# Interface mutations in a minibinder against a Leptospira thioesterase

Target, a thioesterase from Leptospira (possibly a single domain): MQNSKIESRLLQTQEYFTEVRWQEIDQNQHVNNIVFLGYFDEARFRAMTQSGVDMNRLLKELHISPVVTKIELEYKNELTYPEKIRIDSKIRFEGKIKGFHDQYAYRLSDGKLVAVCIAHWFLMDIQKRKPIALSQIGIDPVNPELSSLN

Starting binder, 74 residues: MEIKSIEVRRERDEDGEPVTRALVVMDDGADITIILAGNKRTIEKGPNANMNAKEFMESAIQGAERLDAILRAS

Computed backbone of the complex, before any changes:
């Protein structure tokens, strides 16, 4: 199973650590919604590279780019400054094309969950402007389906 | 890129809680739907939108949040 090692790491929860920056605090001393989107977006990219997916090759050599189609966010607790954050990201799939990341952000000072994100995406061939099957990034079509990961 | 319009519809979810649905259209024709329900946000791209474009997303979300706040003020 030449792809089984990458697929195993890809399906594992990936951790991304960051911290609130002073310029991210609004005049009410809170991190706003746009900043959260940035944290989750970076976490998704890091989750792919940490699992062994060569994102630079996909983008630059193969002209394959992820397209985010839907974001579902839920805020649980506020972030202020200073604070350190861990974002846990787990990928899942539905059918041949649909990808998802389930993401959980925790503030490290007390371990509380501050936000949850579900990102919906698919891969696009930028040159042909067509969706790409997930098998083209090393996800074998005979892999178990992950579509019911509530 | 500038916001051309925001069309807002006030709805209720299955539990009767208020929901704001905002269709944000940019001057280049890109659109995005933002659904605001308490502490939840759902953001859906239209055909021409790029949700990886930070400035586009910031403008759309700020516009929808501001309008929602105005509409909920009494």
């Amino acid at each position: 199973m030449q792809n089984s090692k990458i697929e195993s790491r890809l399906l594992q929860t990936q951790e991304y650590f960051t911290e609130v920056r002073w310029q991210e605090i609004d005049q009410n001393q809170h991190v706003n919604n746009i900043v959260f989107l940035g944290y989750f977006d970076e976490a998704r990219f890091r989750a792919m590279t940490q699992s062994g997916v060569d994102m630079n090759r996909l983008l630059k050599e193969l002209h394959i780019s992820p397209v985010v189609t839907k974001i579902e966010l839920e805020y649980k607790n506020e972030l202020t400054y200073p604070e350190k954050i861990r974002i846990d990201s787990k990928i899942r799939f539905e059918g041949k094309i649909k990808g998802f990341h389930d993401q959980y952000a925790y503030r490290l000072s007390d371990g509380k969950l501050v936000a949850v994100c579900i990102a919906h995406w698919f891969l696009m061939d930028i040159q042909k402007r067509k969706p790409i099957a997930l098998s083209q990034i090393g996800i074998d079509p005979v892999n178990p389906e992950l579509s019911s990961l509530n | 890129m500038e916001i051309k319009s925001i069309e807002v519809r006030r709805e209720r979810d299955e539990d009767g809680e208020p929901v704001t649905r905002a269709l944000v259209v940019m001057d280049d024709g890109a659109d995005i739907t933002i659904i605001l329900a308490g502490n939840k946000r759902t953001i859906e791209k239209g055909p021409n939108a790029n949700m990886n474009a930070k400035e586009f997303m910031e403008s759309a979300i700020q516009g929808a949040e501001r309008l929602d706040a105005i509409l909920r003020a009494s």

The site comprised a target strand running from Pro66 to Tyr75 and a nearby helix carrying Ile34 and Leu37. The binder's fourth strand paired with the target strand through backbone hydrogen bonds, while its first helix lay against the target helix. All structures and binding outcomes described here were computed, not measured. Each variant was made from the best design so far, called the reference, and compared with it.

## E44R and E58D

Binder Glu44, on the pairing strand, formed a salt bridge with target Lys70, and binder Glu58, on the helix, touched target Ile34. In terms of predicted binding, E44R with E58D was a large step backward. The variant could not be placed reliably on the target. Arginine may have been repelled by Lys70, although the shorter Asp58 could also have contributed.

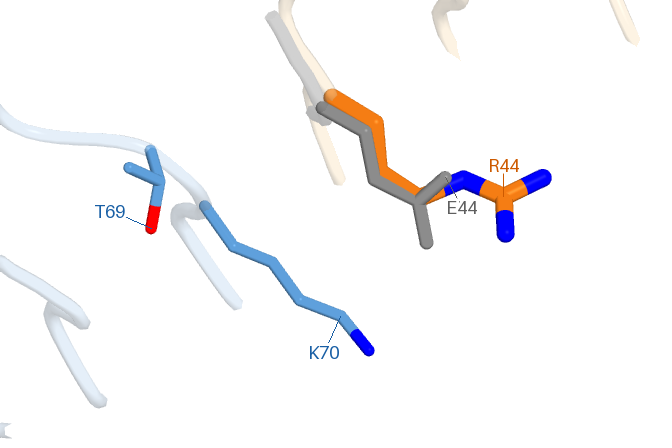
E44R near target Thr69 and Lys70, overlaid on the earlier pose, with the old side chain gray, the new one orange and target residues blue. Here and below, any dashes link polar atoms that lie close in one sampled model; the text goes by what most predictions agree on, which may be fewer bonds.

## N39L and K45L

Binder Asn39 hydrogen-bonded to the backbone of target Tyr75, and binder Lys45 lay against target Val67 and Thr69. The N39L/K45L variant was predicted to bind worse and was dropped. Backbone pairing survived, but Leu39 lacked the amide that had made an additional bond to Tyr75. Leu45 did not reach Val67, and binder Met51 lost much of its packing. Either mutation could have been responsible.

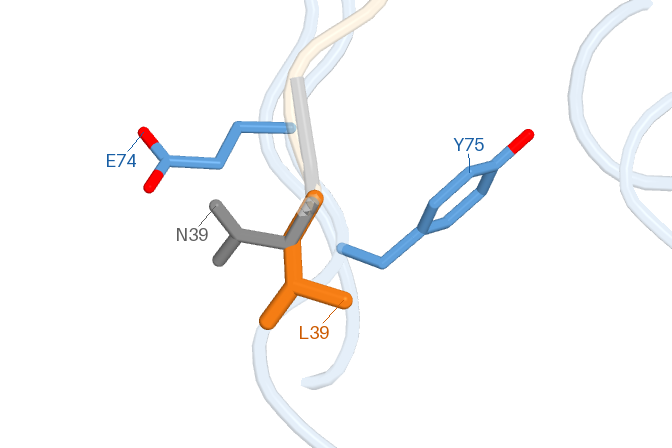
N39L beside target Glu74 and Tyr75.

## R41E and E65R

Binder Arg41 paired with target Leu73 through its backbone, and binder Glu65 hydrogen-bonded to target Asn33. Together, R41E and E65R pushed predicted binding downward. Glu41 added packing with Leu73 and a hydrogen bond to target Tyr75, but Arg65 only grazed Asn33, and binder Asn39 stopped packing against Tyr75. The losses may have outweighed the gains.

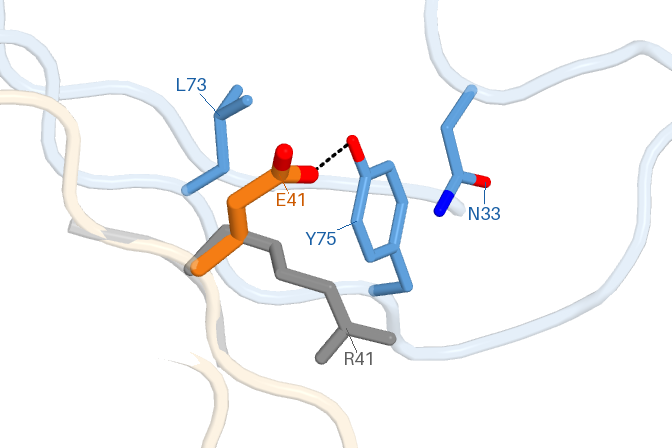
R41E with target Asn33, Leu73 and Tyr75.

## N52L

Binder Asn52, in the loop before the helix, hydrogen-bonded to the backbone of target Pro66. For modelled binding, N52L was an improvement, and it became the reference. Leu52 formed a backbone hydrogen bond with target Val68 and nestled against Val68, Thr69 and Lys70, partly replacing binder Met51, which moved to target Val67. Binder Met57 also reached target Leu37. A nonpolar side chain probably suited this stretch better than an amide.

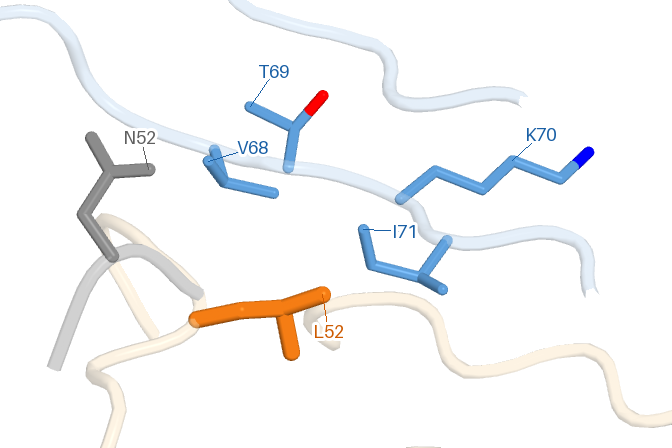
N52L against target Val68, Thr69, Lys70 and Ile71, with the old binder overlaid on the new pose.

## I6M and K40R

Binder Ile6 had no stable contact with the target, while binder Lys40 rested against target Glu74. The I6M/K40R variant showed no predicted gain or loss and was not retained. Met6 likewise made no lasting contact. Arg40 preserved the positive charge beside Glu74, and binder Asn39 gained a hydrogen bond to the backbone of target Tyr75.

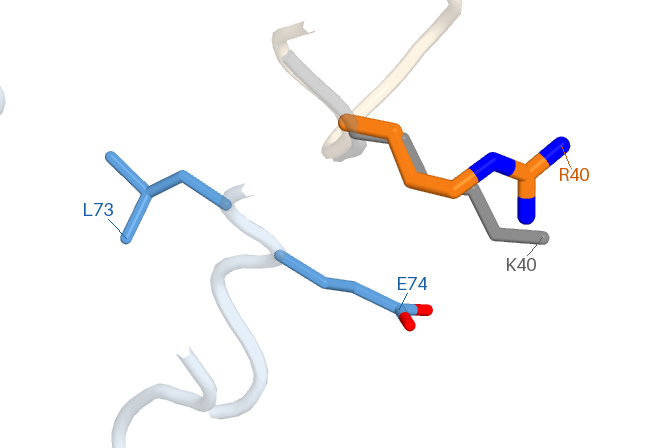
K40R next to target Leu73 and Glu74.

## E44K

This mutation replaced only binder Glu44, the salt-bridge partner of target Lys70. E44K drove predicted binding sharply downward. No dependable pose emerged. The likely cause was that a lysine facing another lysine turned attraction into repulsion, which would also fit the earlier E44R result.

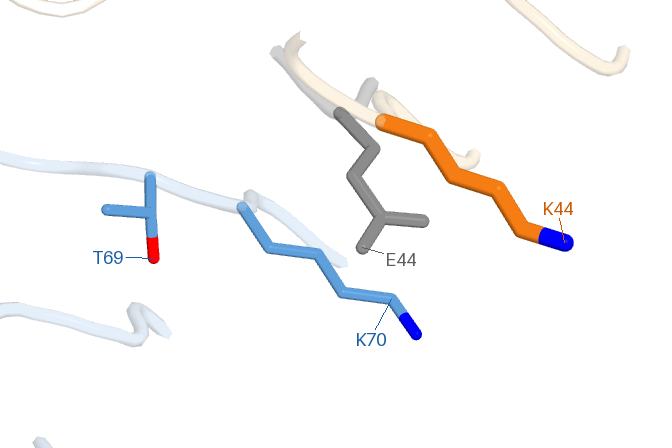
E44K near target Thr69 and Lys70, overlaid on the earlier pose.

## T42N and E65K

Binder Thr42 touched target Lys70, and binder Glu65 hydrogen-bonded to target Asn33. In predicted binding, T42N with E65K fell far behind the reference. The position of the binder became uncertain. Asparagine favors strands less than threonine does, and Lys65 reversed a charge, as Arg65 had in an earlier unfavorable pair, but the two effects could not be separated.

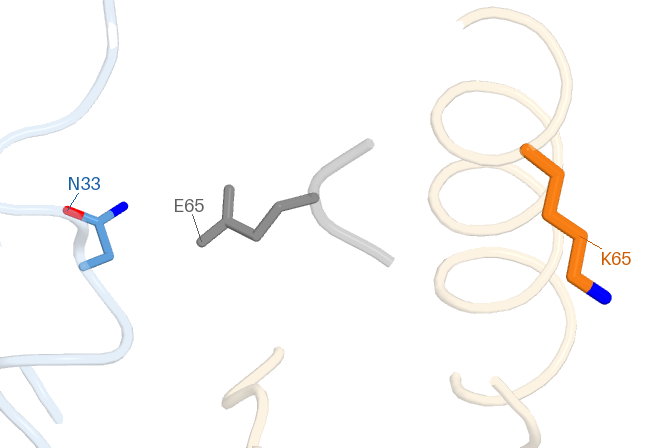
E65K near target Asn33, overlaid on the earlier pose.

## K40R

Binder Lys40, which lay against target Glu74, was next mutated alone. The K40R variant was expected to bind about as well as the reference, which stayed in place. Arg40 kept the contact, and binder Asn39 again gained its bond to target Tyr75. The two long, positive side chains appeared interchangeable in this pose.

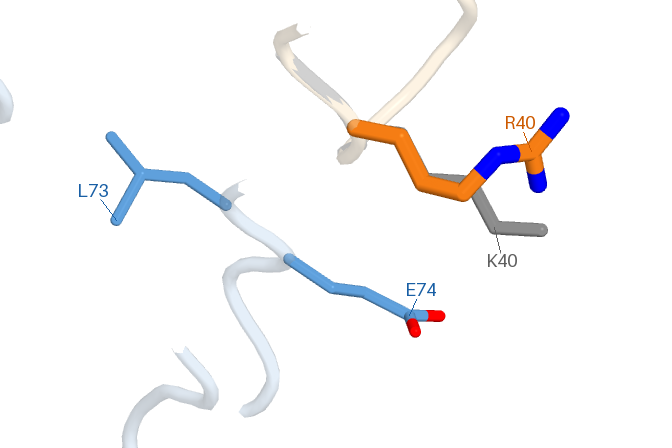
K40R alone, with target Leu73 and Glu74.

## K40F

The same lysine, facing target Glu74, was exchanged for phenylalanine. K40F moved computed binding downward. Phe40 still touched Glu74, but an uncharged ring was probably a poorer neighbor for a carboxylate than lysine or arginine.

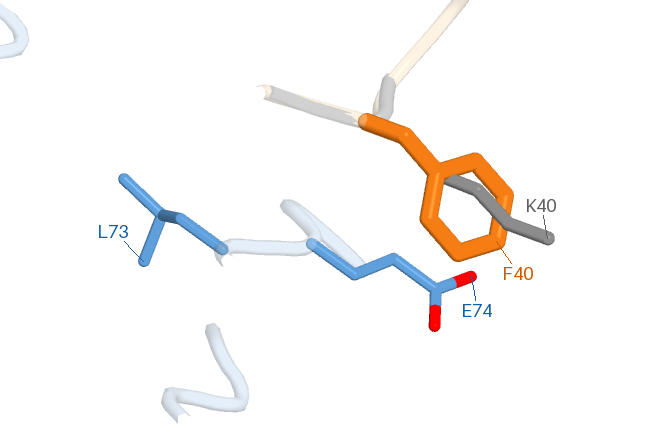
K40F beside target Leu73 and Glu74.

## K40R and R41M

Binder Lys40 contacted target Glu74, whereas binder Arg41 engaged target Leu73 only through its backbone. In terms of predicted binding, K40R with R41M improved on the reference and replaced it. Arg40 formed a salt bridge with Glu74, and Met41 added side-chain packing against Leu73.

The pose also shifted. Binder Leu52 gave up its bond to target Val68 and settled against target Ser65 and Ile126, while binder Ala53 paired with target Pro66. Binder Ile43 lost its packing with target Ile71. Because K40R alone had been neutral, the gain probably depended on the flexible, nonpolar Met41, possibly acting together with Arg40.

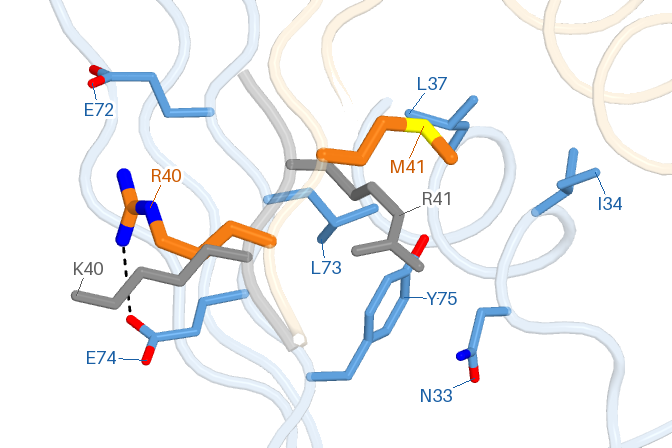
R41M and K40R among target Asn33, Ile34, Leu37 and Glu72 to Tyr75.

## L52A and F56Q

Binder Leu52 contacted target Ser65 and Ile126, and binder Phe56, on the helix, covered target Val68, Thr69 and Ile71. The L52A/F56Q variant was discarded, with weaker predicted binding. Ala52 only brushed target Ser65 and Pro66. Gln56 touched Val68 and hydrogen-bonded to its backbone but lost Thr69 and Ile71. Both mutations removed nonpolar surface, for which small gains elsewhere apparently did not compensate.

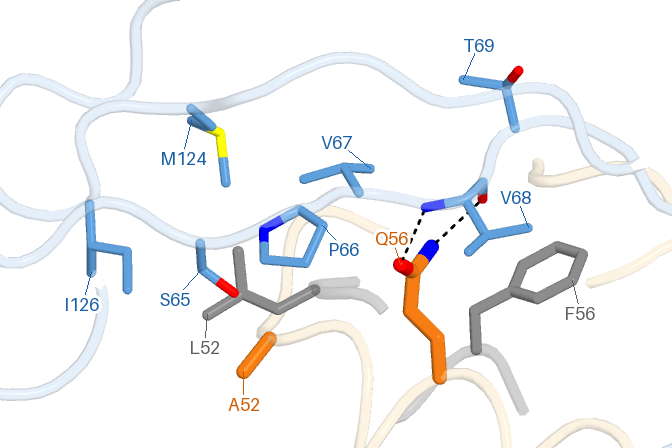
F56Q and L52A with target Ser65 to Thr69, Met124 and Ile126.

## T42Y

Binder Thr42 sat against target Lys70. T42Y left predicted binding essentially where it was and was not carried forward. Tyr42 contacted target Glu72 instead, suggesting that this position had room for a large side chain but gained little by trading one neighbor for another.

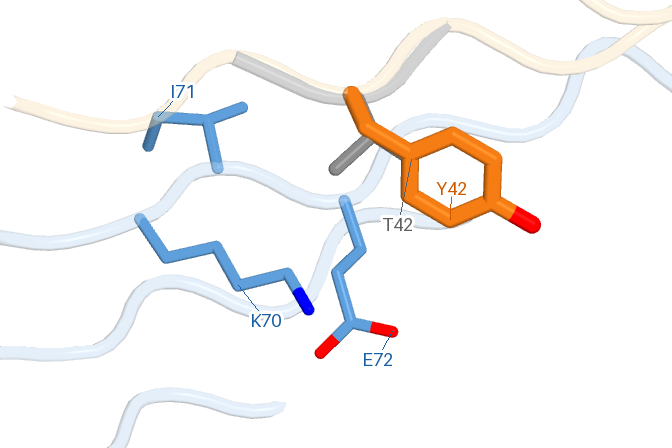
T42Y with target Lys70, Ile71 and Glu72.

## M41V and T42I

Binder Met41 lay against target Leu73, and binder Thr42 against target Lys70. For computed binding, M41V with T42I was a step backward. Val41 kept the backbone pairing but lost the side-chain contact, and Ile42 touched target Glu72. The pose shifted toward its earlier arrangement, losing the contacts with target Pro66 and Ile126. Since position 42 had tolerated tyrosine, the short valine was the likelier cause, though it was not tested alone.

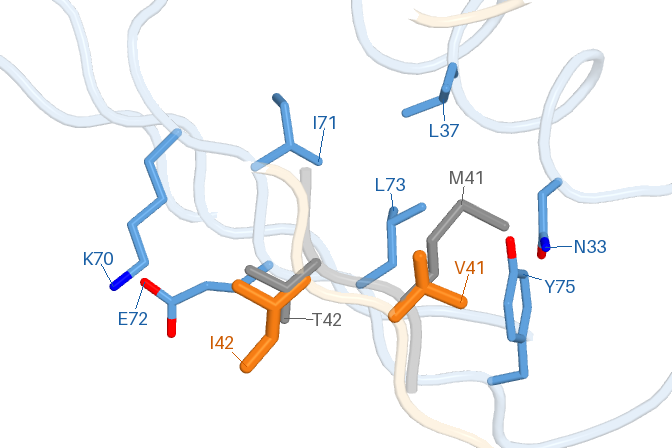
M41V and T42I with target Asn33, Leu37, Lys70 to Leu73 and Tyr75.

## R40H and L52I

Binder Arg40 was salt-bridged to target Glu74, and binder Leu52 touched target Ser65 and Ile126. The R40H/L52I variant was predicted to bind less well and was set aside. His40, shorter and mostly neutral, offered Glu74 a hydrogen bond in place of the salt bridge. In a shifted pose, Ile52 lay against target Val68, Thr69 and Lys70, and binder Ala53 left target Pro66. A new salt bridge between binder Lys54 and target Asp41 apparently did not offset these changes.

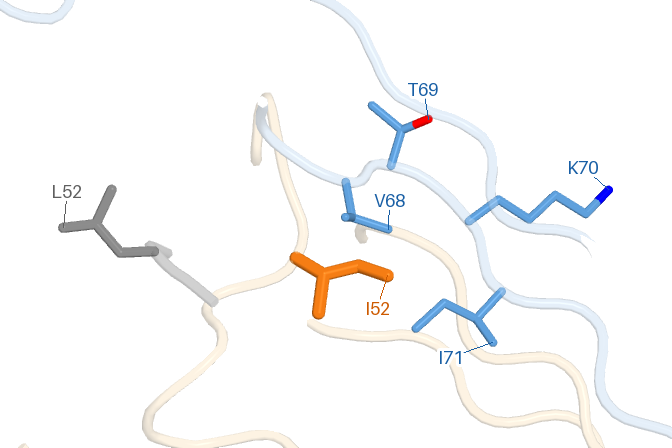
L52I against target Val68, Thr69, Lys70 and Ile71, with the old binder overlaid on the new pose.

## T42V and S59I

Binder Thr42 contacted target Lys70, while binder Ser59 had no persistent partner on the target. T42V and S59I pushed modelled binding neither up nor down, so the reference stood. Val42 touched both Lys70 and target Glu72, and Ile59 remained out of the interface. Valine resembles threonine in shape, and the hydroxyl seemed dispensable.

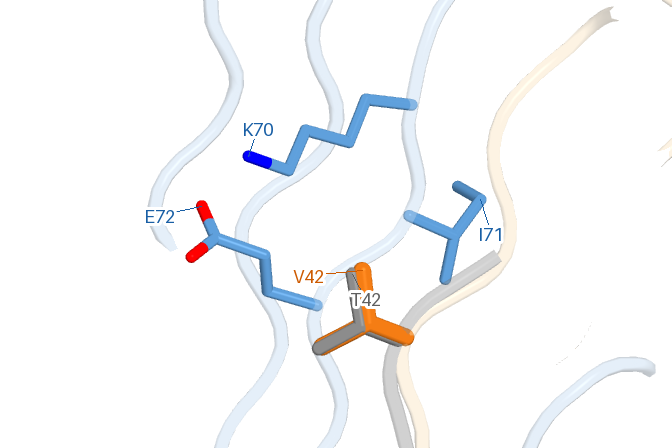
T42V with target Lys70, Ile71 and Glu72.

## E44L and E65G

Binder Glu44 held its salt bridge to target Lys70, and binder Glu65 now rested against target Ile34. In terms of predicted binding, E44L with E65G was a major step backward. Leu44 touched Lys70 but could not pair with its charge, and Gly65 lost steady contact. The pose shifted away from target Pro66 and Ile126. Loss of the salt bridge probably mattered, although glycine may also have loosened the helix.

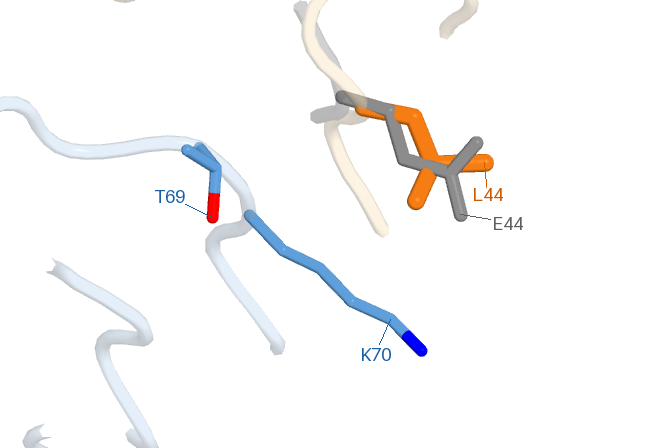
E44L beside target Thr69 and Lys70.

## Final design

The best design carried K40R, R41M and N52L. It had a confidently modelled interface and was predicted to bind far better than the starting binder.

Final sequence: MEIKSIEVRRERDEDGEPVTRALVVMDDGADITIILAGNRMTIEKGPNANMLAKEFMESAIQGAERLDAILRAS

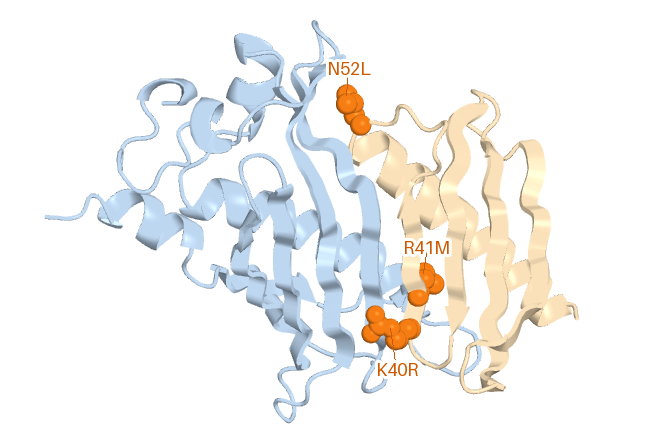
The final complex, with the target pale blue, the binder pale orange and side chains that differ from the start as orange spheres.

## What the predictions favored at this site

The predictions favored a binder strand paired with the backbone of target Thr69, Ile71, Leu73 and Tyr75, with complementary charges along it. The clearest preference was for glutamate at binder position 44, opposite target Lys70. Position 40 suited a long, positive side chain facing target Glu74, with arginine in the best design.

Nonpolar packing completed the interface: binder Met41 against target Leu73, binder Leu52 near target Ile126, and binder Phe56 over target Val68 and Ile71. Binder Ile43, Met57 and Ile61 covered target Leu37. Position 42 tolerated threonine, valine or tyrosine, and mutations at positions 6 and 59 occurred in neutral variants.

The predictions argued most directly against a positive charge at position 44 and phenylalanine at position 40. On weaker evidence from paired mutations, they also disfavored shortening Met41 or Leu52, making Phe56 polar, and replacing Asn39, Lys45 or Glu65 of the binder.